Designing a minibinder for the KfrA N-terminal domain

A histidine in a loop near the start of the chain marks one edge of this binding site, which continues across several helices. The target is a KfrA N-terminal DNA-binding domain-containing protein from Rhodospirillales, and the binder is a helical protein of 90 residues.

Target sequence: MARHHDTIEILVTARHLEAQGIRPTTRMVRLALGGGSNAAIAQALAMAELTPLEELIRRRRDQLDLDIANARRALAELEAEQARLDELDDSLAALDKA

Starting binder: SSKRKELIKETVELALEEFKEYREKIEKGEDLEYYRGEIRDFYWALLFMAEEDPELSKKAEEAYKNPSDDVLENLEKNVKLYEELKKKLE

Predicted starting complex, target first:
């Protein structure tokens, strides 16, 4: 079983177990996920003791917002290069018609 | 607090032990994309566990945002950073 479960997925799963009246031990969370690393799950549960889940989500969203902004810039640069190549192709085509 | 410090210490020790298994699997070329995800998440967790150490937290953030393409290299960097945190908790 080689599916990665990130910290937030693990902690949301633990929150659902709690809502069902189930203590979210490493074992119970692993069963609910259908697998995963015991160390990764234990780390995620420890993270929730250190930092509220809502804050962890906020930080992940902030990081994601930055990643999206960077990806948009990279896409715009590729689209500009594509447009530049289209102009050059048109220039070459004009020569063939001459 | 001392309870926060003990929790982080226990978490770091568990991670370092698990990294030994990860190394064996990665060296065999097994499930590299799975381990890439796991290892990146260990960088992310380090941001919070080391937040009281700005230099260590910054190293973890840079590693999280710009991981190497080499999964084994990222694992060994995680090992070094987690060992650094462990020493600071001593």
């Amino acid at each position: 079983m080689a599916r990665h479960h990130d910290t937030i997925e693990i902690l949301v799963t633990a929150r659902h177990l709690e809502a069902q009246g189930i203590r979210p031990t490493t074992r119970m969370v692993r069963l609910a996920l259908g697998g995963g690393s015991n160390a990764a799950i234990a780390q995620a549960l420890a993270m929730a003791e250190l930092t509220p889940l809502e804050e962890l989500i906020r930080r992940r969203r902030d990081q994601l917002d930055l990643d999206i902004a960077n990806a948009r810039r990279a896409l715009a640069e590729l689209e500009a290069e594509q447009a530049r190549l289209d102009e050059l192709d048109d220039s070459l085509a004009a020569l063939d018609k001459a | 607090s001392s309870k926060r410090k003990e929790l982080i210490k226990e978490t770091v020790e568990l991670a370092l032990e698990e990294f030994k298994e990860y190394r064996e699997k990665i060296e065999k070329g097994e499930d590299l994309e799975y381990y890439r995800g796991e290892i990146r998440d260990f960088y992310w967790a380090l941001l919070f566990m080391a937040e009281e150490d700005p230099e260590l937290s910054k190293k973890a953030e840079e590693a999280y945002k710009n991981p190497s393409d080499d999964v084994l290299e990222n694992l060994e960097k995680n090992v070094k950073l987690y060992e650094e945190l462990k020493k600071k908790l001593e």

All structures and outcomes here are computed predictions, not measurements. Each candidate is compared with the parent sequence, the best design so far, which changes only when a candidate improves on it. Replacements are always in the binder.

1. Does D31V with W44D weaken binding? Binder D31 grazes target A2, while W44 lies against target T7, I8, M47, L56 and R60 and hydrogen-bonds to Q63. Yes, predicted binding is far weaker. The candidate has no reliable docked position, plausibly because a short, charged side chain cannot cover that largely nonpolar patch.

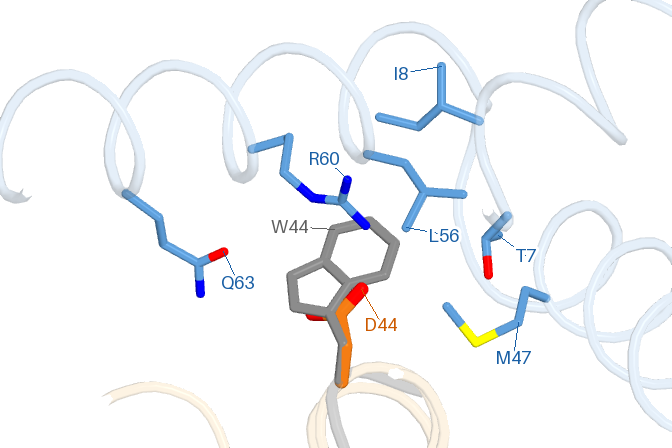
W44D overlaid on the parent's pose near target T7, I8, M47, L56, R60 and Q63, with the old side chain gray, the new one orange and target residues blue. In every panel, a dashed line is a polar contact in that particular model; some don't hold up in repeat predictions, and the text doesn't count them.

2. Which binds more strongly, the parent sequence or W44G with F48Y? Both old rings touch target M47 and L56, and F48 also reaches R59. The parent is predicted to be stronger. The candidate's placement is uncertain, but losing the whole tryptophan side chain is a likely cause.

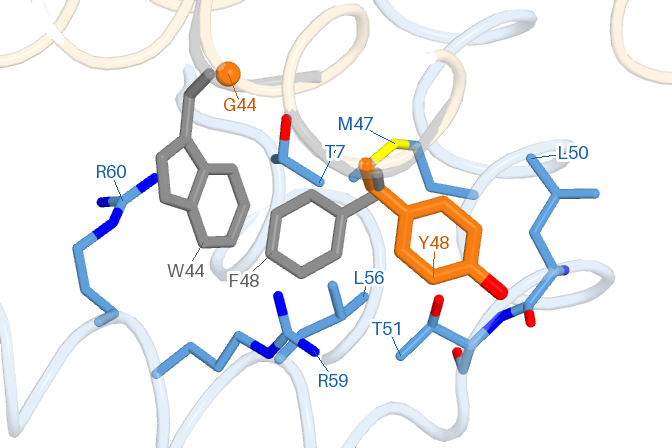
W44G and F48Y overlaid on the parent's pose near target M47, L56, R59 and R60.

3. What are L7E and F42V likely to do to binding? Binder L7 rests on target A46, E49 and L50, and F42 on target A39, A40 and Q43. They probably diminish it greatly. No dependable pose emerges. The glutamate may be repelled by target E49, and valine may be too short to stand in for the ring.

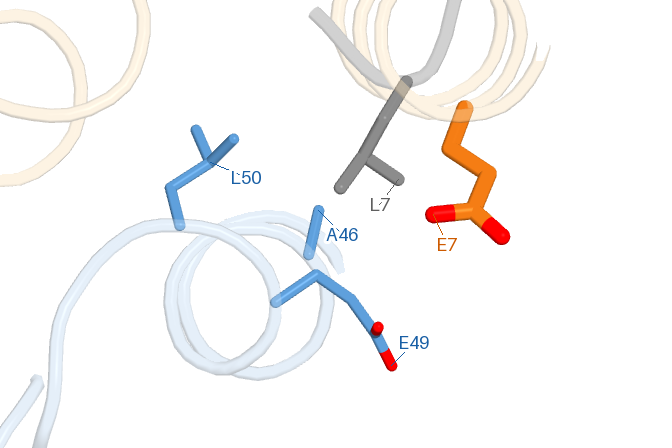
L7E beside target A46, E49 and L50.

4. What consequence does A45G have? The alanine's methyl group, on the binder's second helix, presses against target Q43 and M47. Predicted binding becomes much stronger, and this candidate becomes the parent. Glycine only brushes those residues. Binder D41 trades a hydrogen bond to target T7 for one to H4, and binder Y64 gains one to target R60. Removing the methyl may let the helices settle together more comfortably.

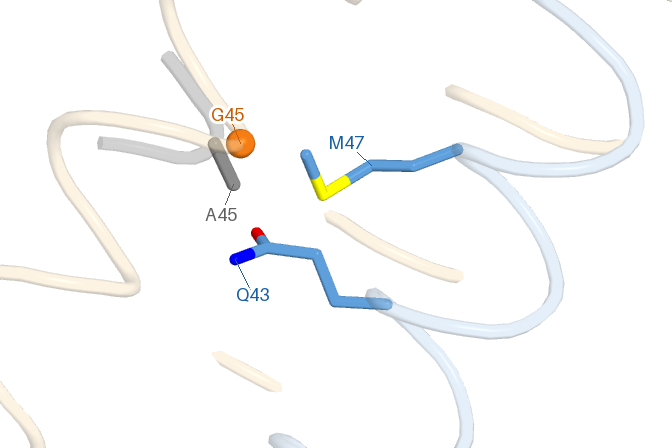
A45G facing target Q43 and M47.

5. Do Y34H and D41S make a better or a worse binder? Y34 covers target A2, R3 and H4, while D41 touches D6 and hydrogen-bonds with H4, T7 and Q43 on the target. A worse one, by prediction. Histidine bonds to the backbone of target H4 but leaves A2, serine keeps only the H4 bond, and binder Y64 loses its bond to target R60. The thinner polar network may explain the decline.

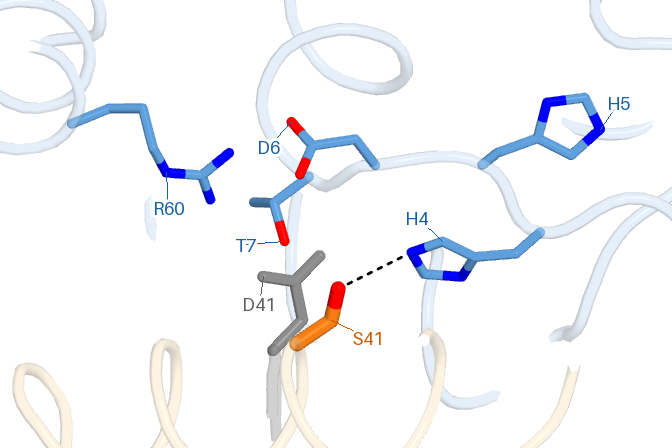
D41S among target H4, D6, T7 and R60.

6. Might D31L weaken binding? This loop aspartate only skims target M1 and A2. No, the two are predicted to be equivalent. Leucine makes the same faint contacts, suggesting that this position is too peripheral to matter much.

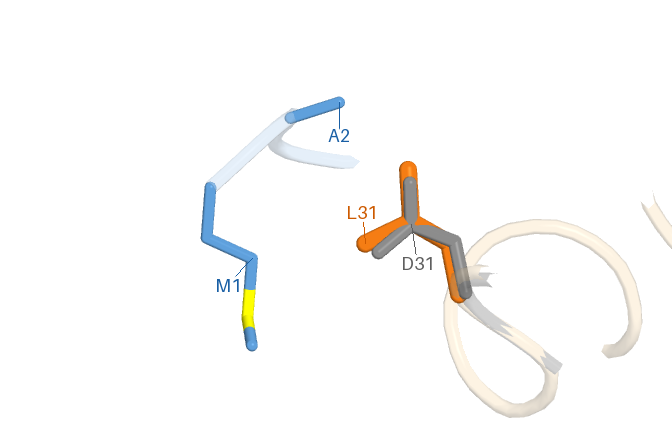
D31L near target M1 and A2.

7. How does K65R with Y82R rank against the parent? K65 leans on target Q63, and Y82 hydrogen-bonds to target Q43. The candidate appears stronger in the models, and both replacements carry forward. R65 touches target L66 and forms a salt bridge with D67, R82 keeps the Q43 bond, and binder E18 gains bonds to the backbone of target N38 and A39. These added polar links may help, though neither arginine is tested alone.

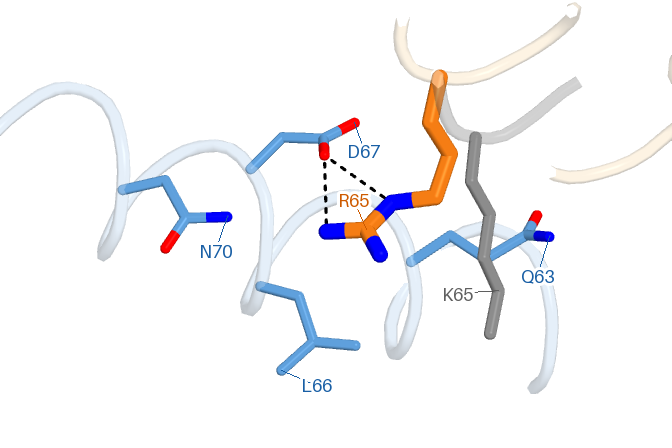
K65R beside target Q63, L66 and D67.

8. What are E38S and G45Q likely to do? Binder E38 hydrogen-bonds to target H4, and G45 sits lightly against target Q43 and M47. They are expected to diminish binding. Serine scarcely reaches H4. Glutamine bonds to target T7 and the A40 backbone, but binder Y22 loses its bond to target S37. Crowding at position 45 and the lost H4 bond could both contribute.

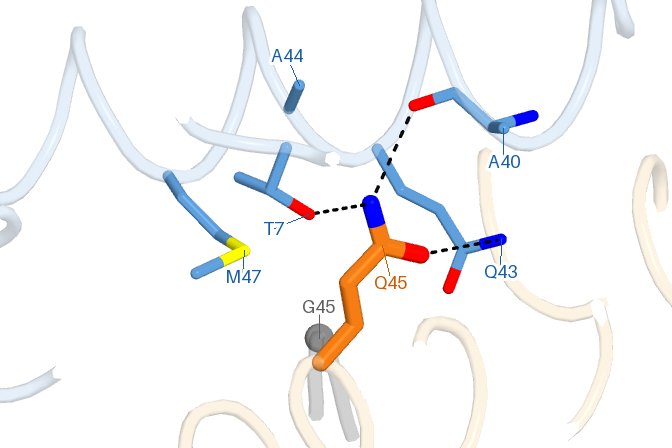
G45Q among target T7, A40, Q43 and M47.

9. What follows from G37N with R65Q? The backbone of binder G37 bonds to target H4, and R65 meets target L66 and D67. Predicted binding is about unchanged. Asparagine rests against H4, while glutamine bonds to target Q63, so the D67 salt bridge seems replaceable.

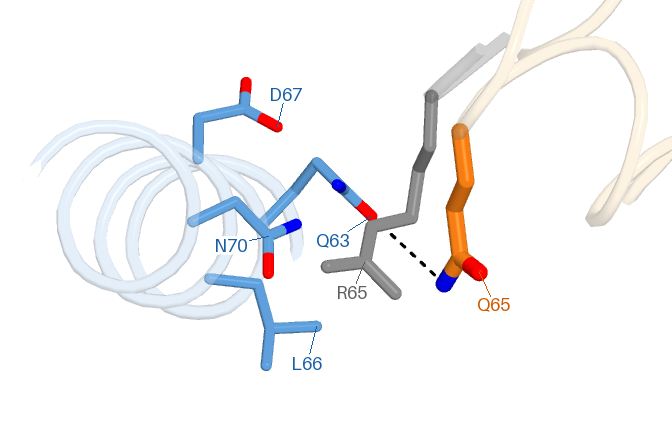
R65Q near target Q63, L66 and D67.

10. Is the binder better or worse with Y64F and R65K? Y64 bonds to target R60 and touches Q63, while R65 pairs with target D67. Neither, as it stays comparable in the models. Phenylalanine lies against R60 and Q63, and lysine returns to Q63. The ring at 64 may matter more than its hydroxyl.

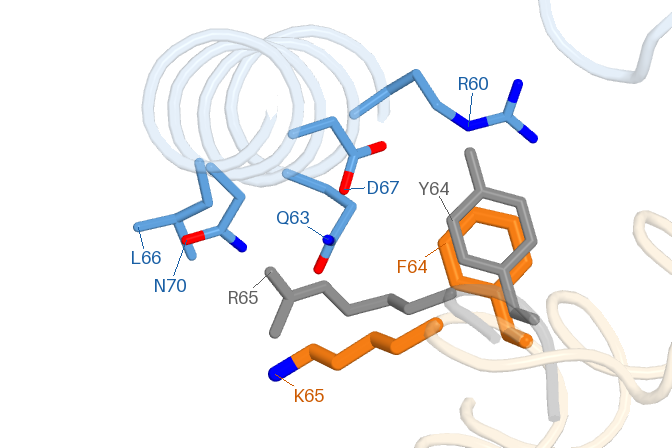
Y64F and R65K near target R60, Q63 and D67.

11. Does L47M make a weaker binder? Binder L47 makes only glancing contact with target R59 and Q63. No, just an equivalent one by prediction. Methionine grazes Q63 alone, and although nearby hydrogen bonds shift, neither side chain seems to offer the target much.

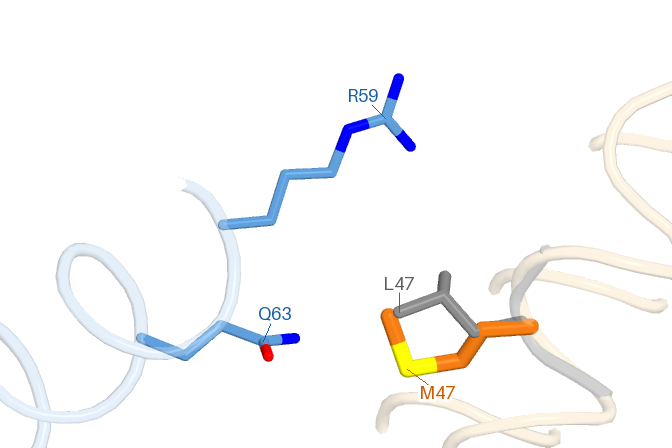
L47M near target R59 and Q63.

12. Which binds more strongly, L14M or the parent? Binder L14 sits on target A39. Neither, since their predictions look alike. Methionine also reaches target N38 and A42, while binder R40 loses a salt bridge to target D67. The wider contact brings no evident net benefit.

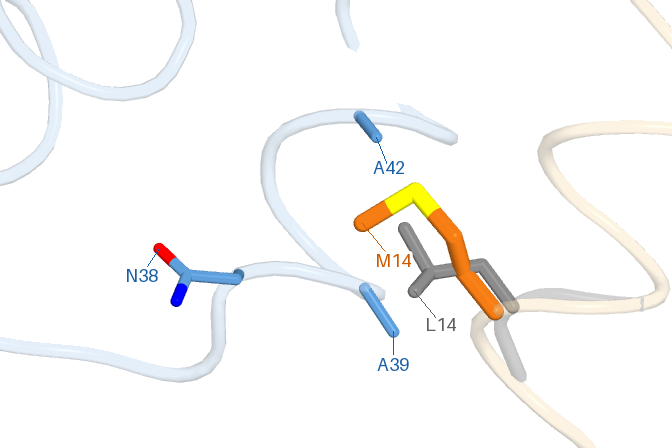
L14M against target N38, A39 and A42.

13. What should we expect of E38D with R82Y? E38 hydrogen-bonds to target H4, and R82 to target Q43. Binding is predicted to fall sharply. Tyrosine retains the Q43 bond, but the shorter aspartate loses the bond to H4, and binder E18 lets go of the backbone of target N38 and A39. Reach at 38 may matter, though undoing Y82R could also be costly.

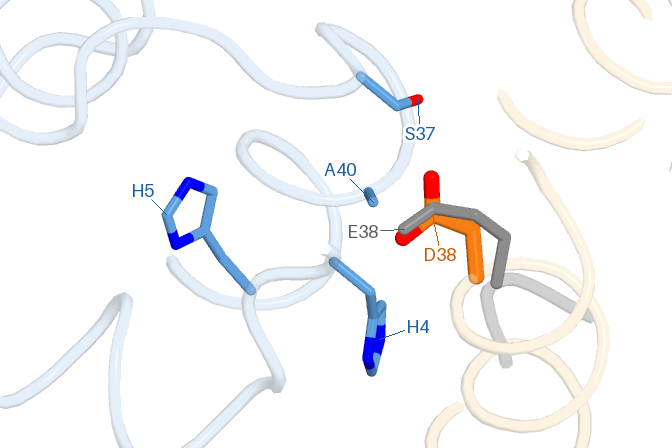
E38D near target H4, H5, S37 and A40.

14. What consequence do T11W and L14V have? Binder T11 touches target Q43, and L14 touches target A39. Computed binding becomes much weaker. Valine stays on A39, whereas tryptophan lies over target A46, M47 and L50. Binder I8 leaves target L50, and binder M49 leaves target Q43, suggesting that the bulky ring displaces its neighbors.

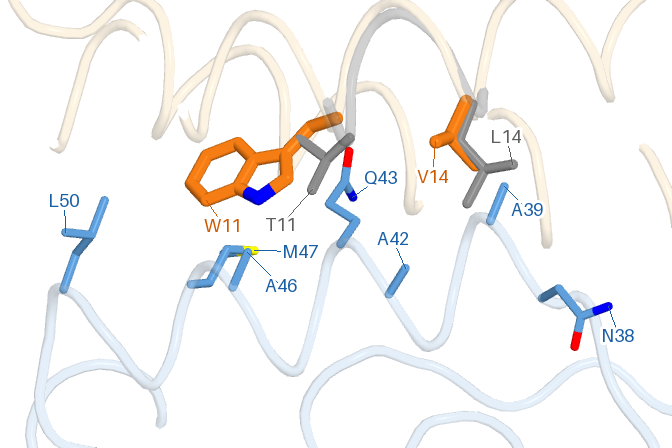
T11W and L14V along target A39, Q43, A46, M47 and L50.

15. Would F42W with R65W give a better or a worse binder? F42 fits against target A39, A40 and Q43, and R65 against target L66 and D67. A far worse one is predicted. W42 touches the same residues as before, and W65 meets target Q63 and L66 without a salt bridge. Binder E18 and Y22 lose hydrogen bonds along target S37 to A39, so the larger ring at 42 may be prying that region apart.

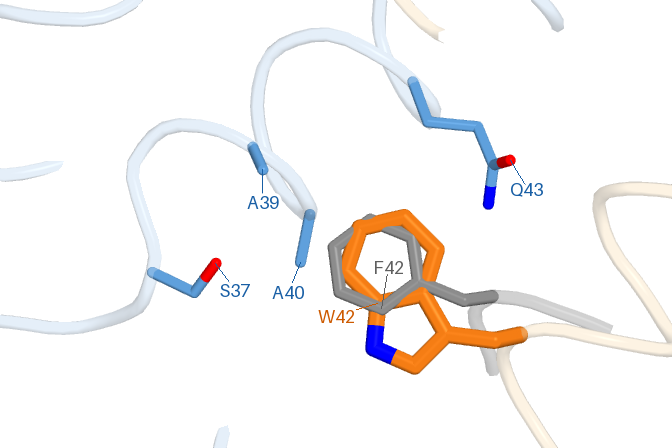
F42W beside target S37, A39, A40 and Q43.

16. Do G37K and F48I weaken binding? G37 bonds through its backbone to target H4, and F48 contacts target M47, L56 and R59. No, predicted binding is in fact stronger, and the pair enters the parent sequence. Lysine lies along H4, and isoleucine exchanges R59 for target L50, even as binder R65 loses its salt bridge. A branched side chain may suit this nonpolar cluster, but the credit cannot be divided between the two.

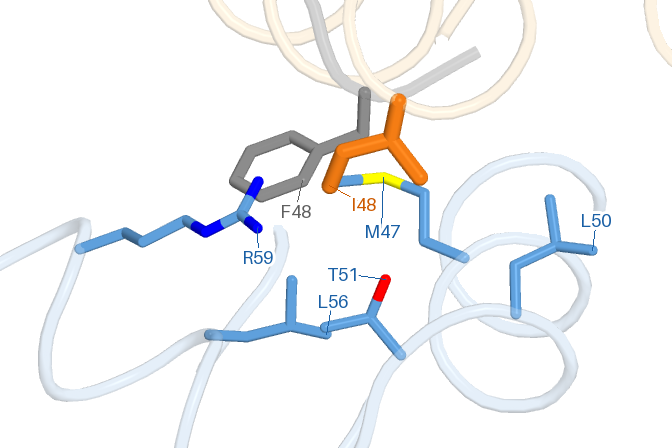
F48I among target M47, L50, L56 and R59.

17. How does K37E with W44Q rank against the parent? K37 rests on target H4, and W44 spans target T7, I8, M47, L56 and R60. The parent binds more strongly in the prediction. Glutamate still touches H4, but glutamine hardly meets the patch, and binder D41 and Y64 lose their links to target R60. Once again, the missing tryptophan is the likely cause.

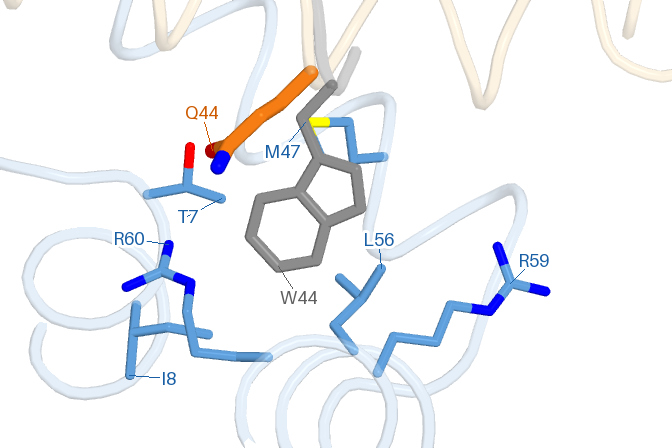
W44Q facing target T7, I8, M47, L56 and R60.

18. What are L14V and R40L likely to do? L14 touches target A39, and binder R40 forms a salt bridge with target D67. Probably nothing, according to the models. Valine keeps its contact, and leucine finds no lasting partner. The bridge seems dispensable, and this tolerance of valine points toward T11W as the trouble in candidate 14.

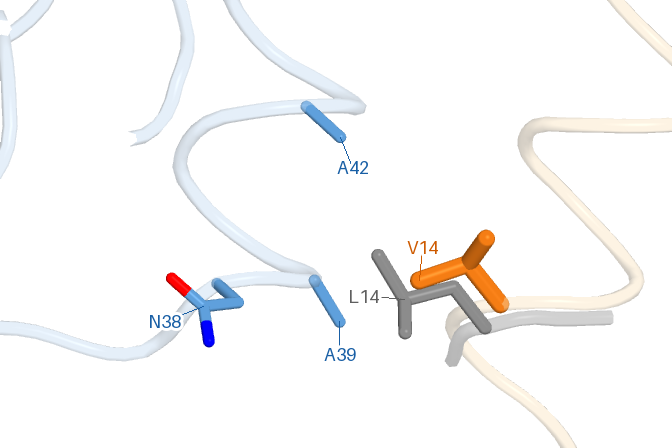
L14V near target N38, A39 and A42.

19. What follows from G45N with Y64E? G45 just brushes target Q43 and M47, while Y64 bonds to target R60 and lies on Q63. Predicted binding becomes weaker. Asparagine presses on Q43 and M47 and bonds to target T7, while glutamate forms a salt bridge with R60 but leaves Q63. Refilling the space at 45 or losing the ring at 64 may outweigh the new bonds.

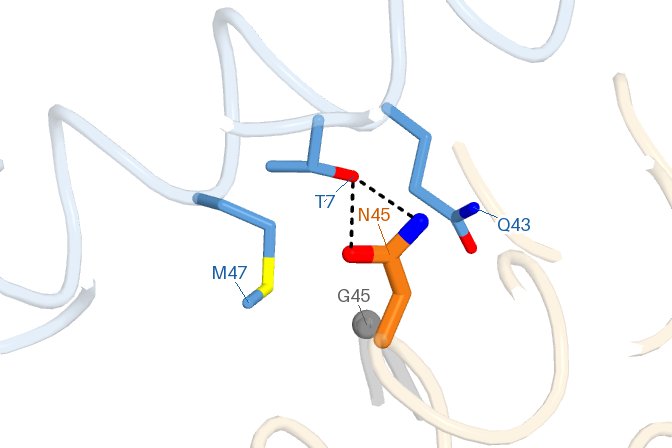
G45N among target T7, Q43 and M47.

The best design overall is candidate 16, which carries G37K, A45G, F48I, K65R and Y82R. It is predicted to bind far better than the start, with a confidently modelled interface.

Final binder: SSKRKELIKETVELALEEFKEYREKIEKGEDLEYYRKEIRDFYWGLLIMAEEDPELSKKAEEAYRNPSDDVLENLEKNVKLREELKKKLE

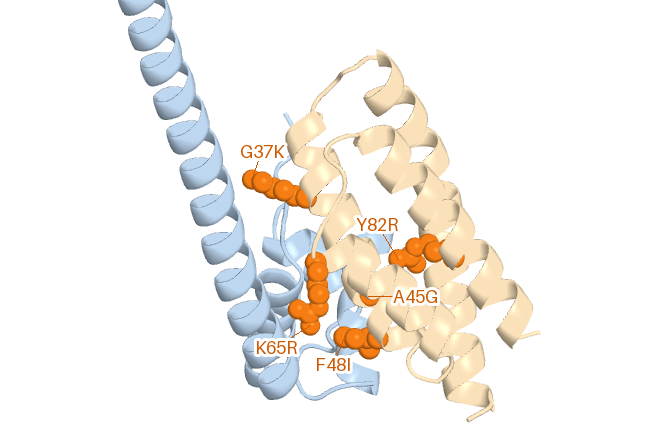
The final complex, with the target pale blue, the binder pale orange and side chains that differ from the start as orange spheres.

The predictions favor a nonpolar center built on the binder's second helix: tryptophan at 44 over target T7, I8, M47 and L56, isoleucine at 48 toward target L50, and phenylalanine at 42 on target A39, A40 and Q43. Glycine at 45, facing target Q43 and M47, is the one gain traced to a single replacement. On the first helix, the models support keeping leucine at 7 and a modest side chain at 11.

Around that center, the favored design has K37 and the long E38 at target H4, D41 at target T7 and R60, E18 and Y22 along target S37 to A39, an aromatic ring at 64, and R82 at target Q43. Binder positions 14, 31, 40, 47 and 65 tolerate some variation. Although much of the evidence comes from paired replacements, the predictions argue against shrinking 44, shortening 38 or 41, changing the size of 42, and adding bulk at 11 or 45, even when that bulk makes new contacts.